Client: The target is a type II toxin-antitoxin system RelE/ParE family toxin from Gammaproteobacteria.

Target sequence: MSSKYKIRKKALMDLEKIWLYTFNHWGVEQADDYVRLITDKFEWLAENPKAGQPRHEIKSGYLSALAGSHLIFYKLTRHQPDIVSVIHQKADISSRVGSPKEKFLP

Starting minibinder: MSRAERVYRELMRMIEEEEREGVLSTESPYQAVAFALRKLEAGEISEDEAAIFLEGVMGFIEFLRTFKDELEPND

Computed backbone of the complex, before any changes:
Amino acid sequence: MSSKYKIRKKALMDLEKIWLYTFNHWGVEQADDYVRLITDKFEWLAENPKAGQPRHEIKSGYLSALAGSHLIFYKLTRHQPDIVSVIHQKADISSRVGSPKEKFLP
Amino acid sequence: MSRAERVYRELMRMIEEEEREGVLSTESPYQAVAFALRKLEAGEISEDEAAIFLEGVMGFIEFLRTFKDELEPND
Repeated sequence: MSSKYKIRKKALMDLEKIWLYTFNHWGVEQADDYVRLITDKFEWLAENPKAGQPRHEIKSGYLSALAGSHLIFYKLTRHQPDIVSVIHQKADISSRVGSPKEKFLP
Repeated sequence: MSRAERVYRELMRMIEEEEREGVLSTESPYQAVAFALRKLEAGEISEDEAAIFLEGVMGFIEFLRTFKDELEPND
């Protein structure tokens, strides 16, 4: 089915930043491989929609799942993931470790 | 014309099309082009290496285009 999941423009912008960061540090092959690792997880979540960790502390109905060094934030509508954002795990506000003022990693 | 120049012209056409049509953000593709050109000007990469990098940016834009059917209307 062509609509196994939906994706927000914010999440596409996150992938753009991740690709650019990886491209600038490790080159195009690594950037492509890493972004595909993340988007492969989108498809996996479509088959396992409830597998993510509930993130009620951020917003009711949100879940997260790890892909590489990034967390995929999504919600479910009729068992379909709606991919909201992709944020570096050290930038996750629930961690209480990282400071937004100190450094932002895509 | 050189390979790098052909790739650059086609890539800029693709980016401008996305910018005009408004479906995808083009901020990161523009930044990737700028980084590659700076490295070429600094002598850090060859023209052939720049062409490979710019082809990579083109491939990434094509990859982003595959998400048009999954894209939510409201951000």

Consultant: All the structures and binding changes we discuss are computed, not measured.

Client: Binder Leu40 in helix 2 has no steady target contact, while Leu64 in helix 3 rests against target Glu16. Would you expect Leu40Tyr with Leu64Lys to help engagement?

Consultant: No, predicted engagement seems unaffected, so the start remains the parent. Lys64 forms a salt bridge with target Glu16, and Tyr40 finds no partner. The bridge may only repay the cost of taking charges out of water.

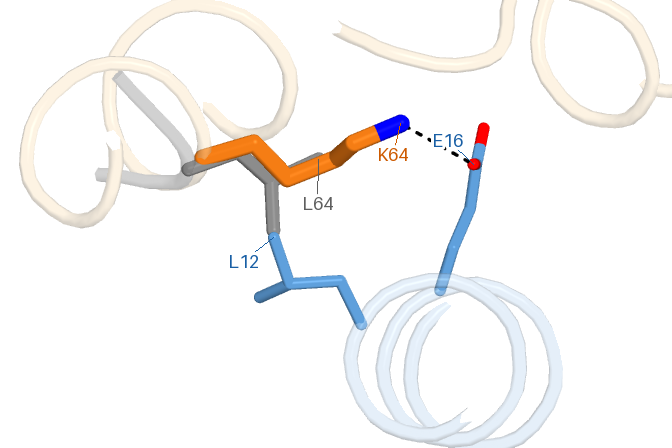
Leu64Lys beside target Leu12 and Glu16, with the old side chain gray, the new one orange and target residues blue. In every panel, a dashed line is a polar contact in that particular model; the text counts only contacts that most of the models share.

Client: Binder loop residue Val23 grazes target Lys9. Is the Val23Tyr variant's binding stronger or weaker?

Consultant: Neither; it is predicted to be about equal. The ring also only brushes that lysine.

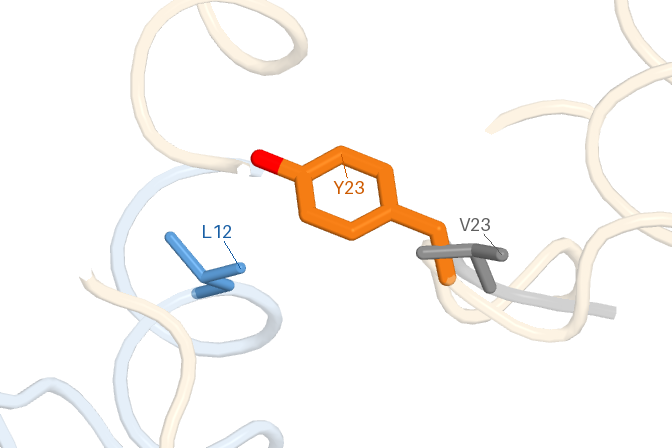
Val23Tyr with target Leu12.

Client: Does Val23Leu, at the same glancing contact, outperform the parent?

Consultant: No, they are predicted to perform alike. Leucine stays peripheral, and a new hydrogen bond from the binder's Gly22 backbone to target Lys9 brings no evident benefit.

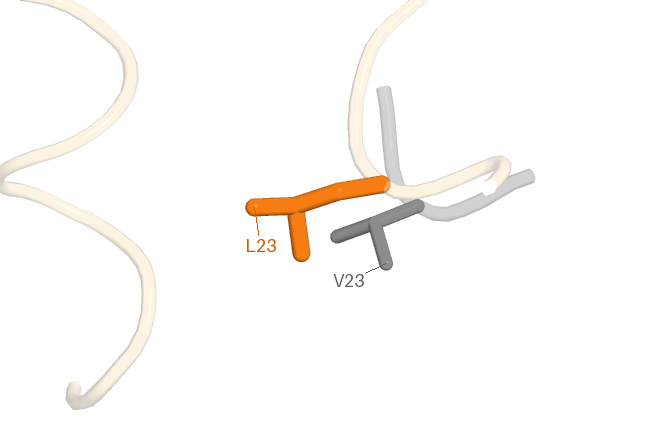
Val23Leu, with no target residue near enough to draw.

Client: Binder Ser28 in helix 2 skims target Glu16, Lys17 and Leu20. In the binder's tail, Glu72 touches target Lys6, pairs backbones with Ile7 and lies near Asp82. Does Ser28Val with Glu72Val make the association less stable?

Consultant: No, the modelled association becomes far more stable, making this the parent. Val28 settles against the residues serine skimmed. Val72 adds contact with target Arg8 and a backbone hydrogen bond to Lys9, while binder Asn74 bonds to the backbone of target Lys9 and Lys10. Better packing and relief of charge repulsion are both plausible, but neither mutation can be credited alone.

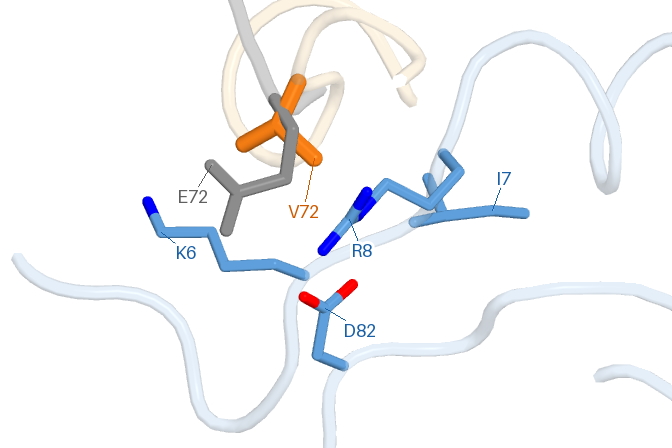
Glu72Val with target Lys6, Ile7, Arg8 and Asp82.

Client: Binder Phe60 in helix 3 lies against target Glu16 and Trp19. The tail's Glu70 touches target Ser3 and Tyr5 and pairs backbones with Ile7. Does Phe60Ser with Glu70Asp hurt or help?

Consultant: It hurts predicted binding greatly. Ser60 keeps only target Trp19; Asp70 hydrogen-bonds to target Ser3 but leaves Tyr5. Both shorter side chains give up packing, so either could be responsible.

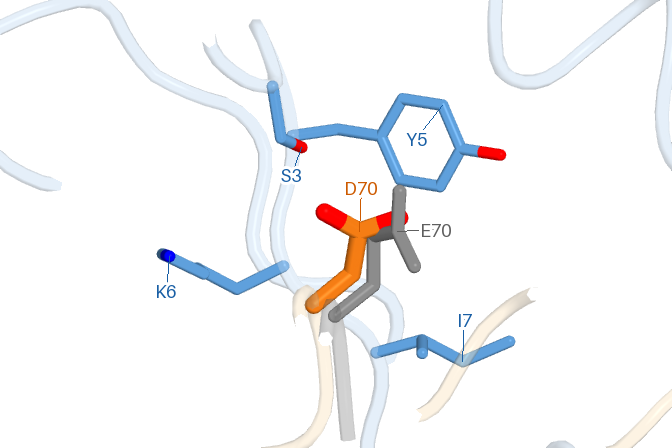
Glu70Asp with target Ser3, Tyr5, Lys6 and Ile7.

Client: Binder loop residue Ser25 brushes target Lys9, Met13 and Glu16. Would you expect Ser25Arg to help?

Consultant: No, it is expected to hinder engagement. Arginine leans on target Met13, but binder Leu64 and Leu71 lose target Leu12 and Ile7 respectively, suggesting that its bulk disturbs the fit elsewhere.

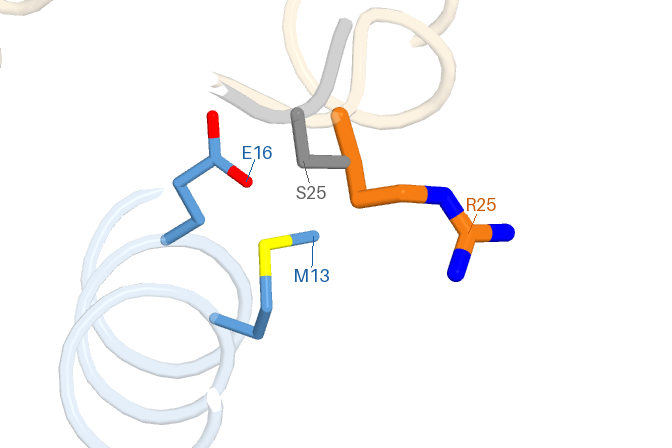
Ser25Arg with target Met13 and Glu16.

Client: Binder Ala32 in helix 2 just reaches target Leu20, and Phe53 in helix 3 meets target Phe23. With Ala32Trp and Phe53Met, is binding stronger or weaker?

Consultant: Weaker, by prediction. Met53 keeps its partner, and Trp32 covers target Leu20 and Asn24, but binder Phe35 loses that asparagine. Tryptophan may crowd its neighbour, though the two mutations' effects aren't separated.

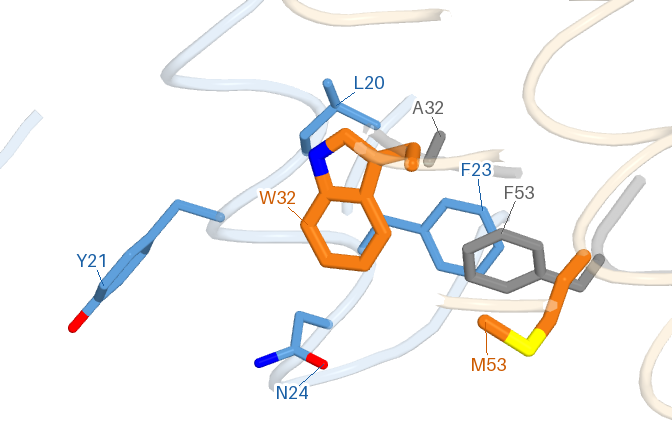
Ala32Trp and Phe53Met with target Leu20, Tyr21, Phe23 and Asn24.

Client: Binder Glu70 sits against target Ser3 and Tyr5. Does the Glu70Ile variant outperform the parent?

Consultant: Yes, by a large predicted margin, and it becomes the parent. Isoleucine contacts target Tyr5, Lys6 and Ile7 and preserves the backbone pairing. Nonpolar, beta-branched side chains favor extended conformations, which probably suits lying alongside this target strand.

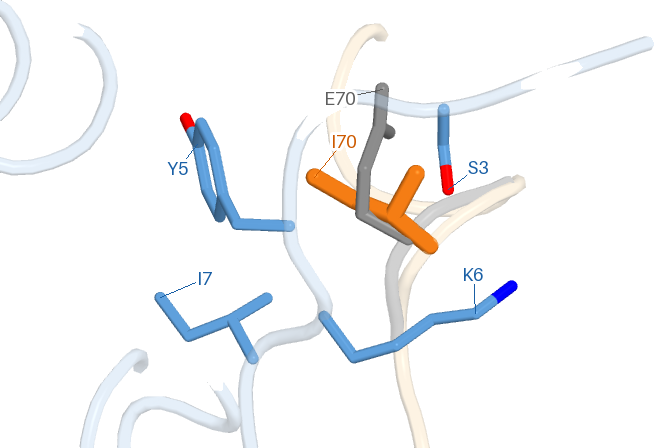
Glu70Ile with target Ser3, Tyr5, Lys6 and Ile7.

Client: Binder Ala32 now nestles against target Phe23. Does Ala32Met destabilize the association?

Consultant: Yes, the computed association is far less stable. Methionine reaches target Trp19 and Leu20, but binder Val28 loses that leucine, and binder Val72 loses its backbone bond to target Lys9. As with tryptophan, there may be too little room.

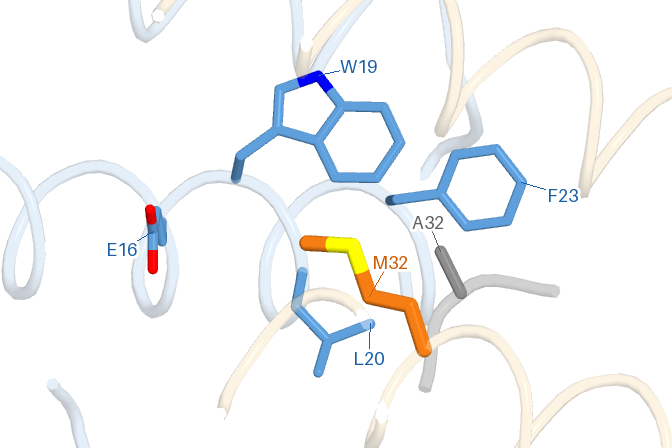
Ala32Met with target Glu16, Trp19, Leu20 and Phe23.

Client: In the binder's tail, Leu71 fits against target Ile7, Lys9 and Leu12. Say whether Leu71Phe hurts or helps.

Consultant: It hurts badly in the prediction. The ring loses target Ile7, and binder Asn74 loses its hydrogen bonds to the target. A broad, flat side chain may push the tail out of place.

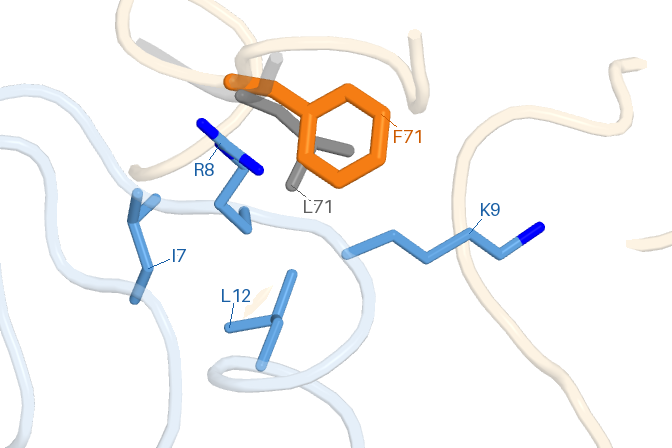
Leu71Phe with target Ile7, Arg8, Lys9 and Leu12.

Client: Binder Pro29 in helix 2 grazes target Glu16, while Phe67 in helix 3 contacts target Ile7, Leu12 and Thr39. Should Pro29Arg with Phe67Trp help engagement?

Consultant: No, predicted engagement falls sharply. Arg29 makes a salt bridge to target Glu16, and Trp67 adds target Leu15 and Phe42. However, binder Leu64 loses target Leu12, and binder Val72 loses its bond to target Lys9. The added contacts may come at the expense of overall fit.

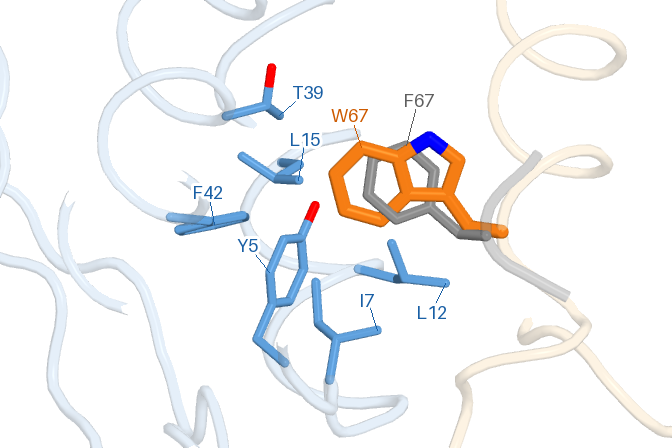
Phe67Trp with target Tyr5, Ile7, Leu12, Leu15, Thr39 and Phe42.

Client: Binder Val23 still skims target Lys9, and binder Val28 rests on target Glu16 and Leu20. Is binding stronger or weaker with Val23Ile and Val28Asp?

Consultant: Much weaker, as modelled. Ile23 stays marginal. Asp28 forms a salt bridge with target Lys17 but puts negative charge beside Glu16. Since position 23 tolerates other substitutions, I suspect the aspartate, although it isn't tested alone.

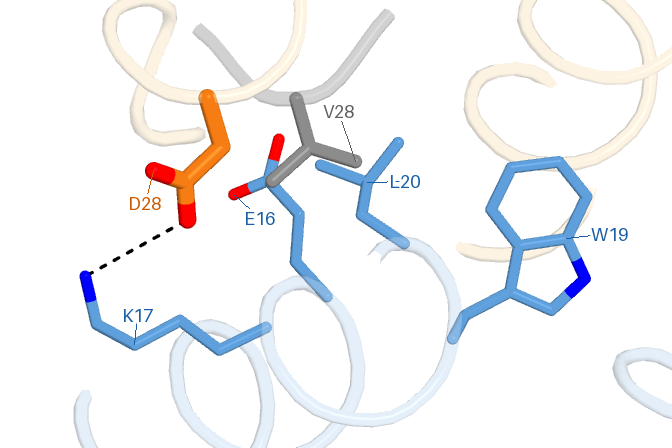
Val28Asp with target Glu16, Lys17, Trp19 and Leu20.

Client: The binder's Asn74 hydrogen-bonds to the backbone of target Lys9 and Lys10. Does Asn74Trp outperform the parent?

Consultant: No, it is predicted to underperform severely. Tryptophan lies against target Lys9 without those bonds, and binder Val72 also loses its bond to that lysine. Extra surface apparently cannot replace a polar anchor.

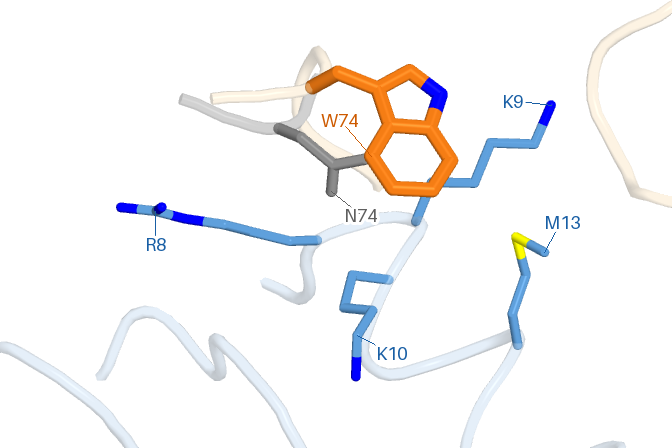
Asn74Trp with target Arg8, Lys9, Lys10 and Met13.

Client: Binder Leu71 touches target Ile7, Lys9 and Leu12, while nearby Pro73 hardly reaches target Arg8. Does Leu71Val with Pro73His make the association less stable?

Consultant: Yes, predicted stability drops steeply. Val71 retains only target Lys9, His73 has no lasting contact, and binder Asn74 lets go. Valine may be too short, or losing proline may loosen the tail.

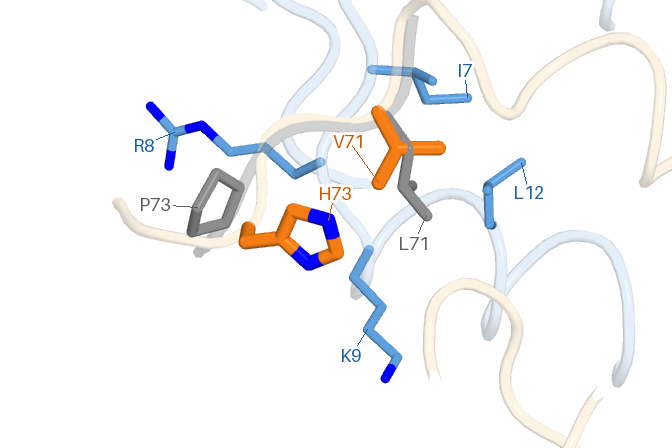
Leu71Val and Pro73His with target Ile7, Arg8, Lys9 and Leu12.

Client: Asn74Gln lengthens the binder side chain that bonds to target Lys9 and Lys10. Does that hurt or help?

Consultant: It hurts computed binding. Glutamine makes no steady contact, and binder Asp75 loses its salt bridge to target Arg8. One extra carbon probably misplaces the amide.

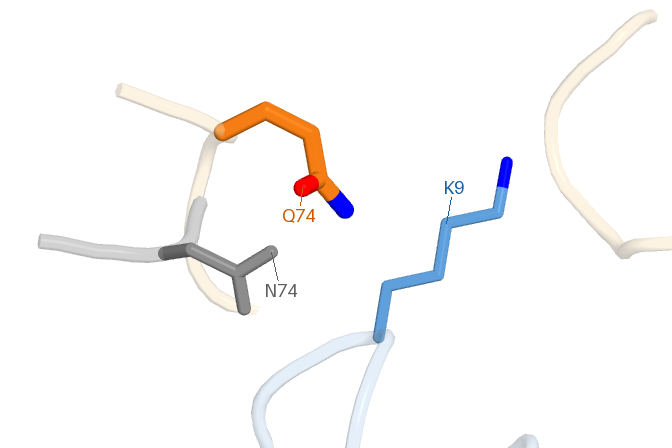
Asn74Gln with target Lys9, the old binder overlaid on the new pose.

Client: Binder Phe53 lies against target Phe23. Would you expect Phe53Leu to help?

Consultant: Yes, it is predicted to help, and this variant becomes the parent. Leucine keeps the same partner, while binder Phe67 loses target Thr39. The contacts don't explain the gain.

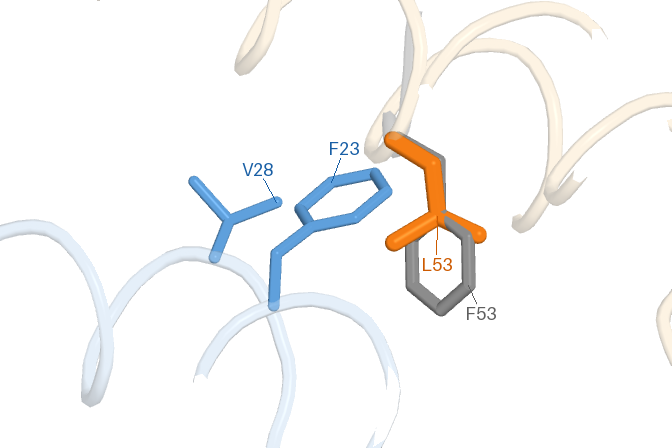
Phe53Leu with target Phe23 and Val28.

Client: Binder Val72 touches target Lys6 and Arg8 and pairs backbones with Ile7 and Lys9. Is binding stronger or weaker with Val72Ile?

Consultant: Neither; the predictions are about equal, so the parent stays. Isoleucine, also beta-branched, preserves those contacts, and its extra carbon seems to add little.

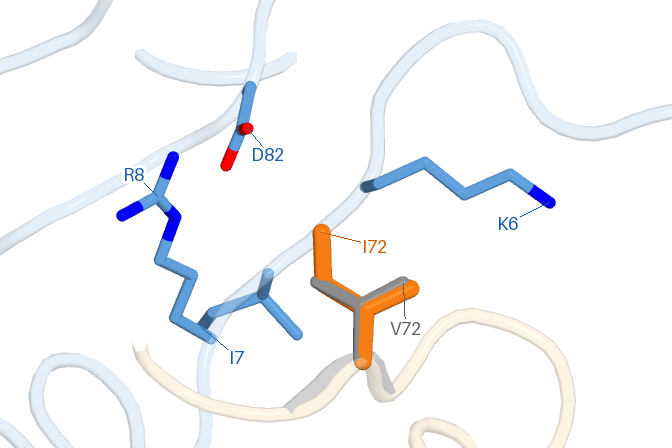
Val72Ile with target Lys6, Ile7, Arg8 and Asp82.

Client: Which design is best overall?

Consultant: The one carrying Ser28Val, Phe53Leu, Glu70Ile and Glu72Val. It is predicted to bind far better than the start, with a confidently modelled interface.

Its sequence: MSRAERVYRELMRMIEEEEREGVLSTEVPYQAVAFALRKLEAGEISEDEAAILLEGVMGFIEFLRTFKDILVPND

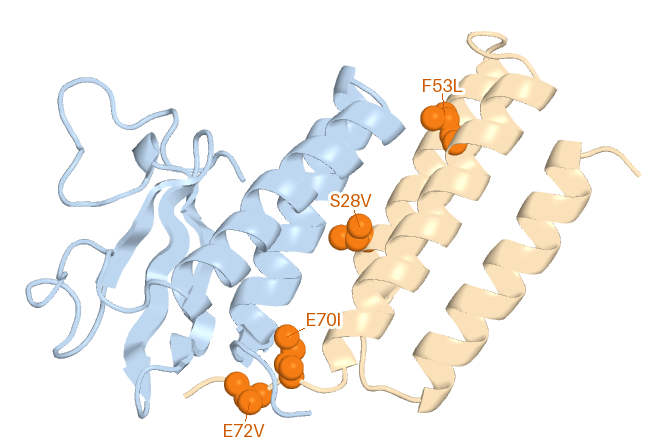
The final complex, with the target pale blue, the binder pale orange and side chains differing from the start as orange spheres.

Client: What does this target want from a binder?

Consultant: The predictions favor a tail paired with the backbone of target Ile7 and Lys9. In the binder, that means isoleucine at 70, leucine at 71, valine or isoleucine at 72, and asparagine at 74 for its hydrogen bonds.

Against the target helix running through Leu12, Trp19, Leu20 and Phe23, they favor nonpolar binder residues of fitting size: valine at 28, small alanine at 32 and leucine at 53, with Phe60, Leu64 and Phe67 retained. The evidence for 28, 60, 64 and 67 comes only from paired mutations.

They argue against acidic residues at binder positions 28, 70 and probably 72, bulk at 25 or 32, and resizing 71 or 74. New salt bridges and larger rings bring no predicted gain in these variants, so preserving the close packing and the tail's hydrogen bonds comes first.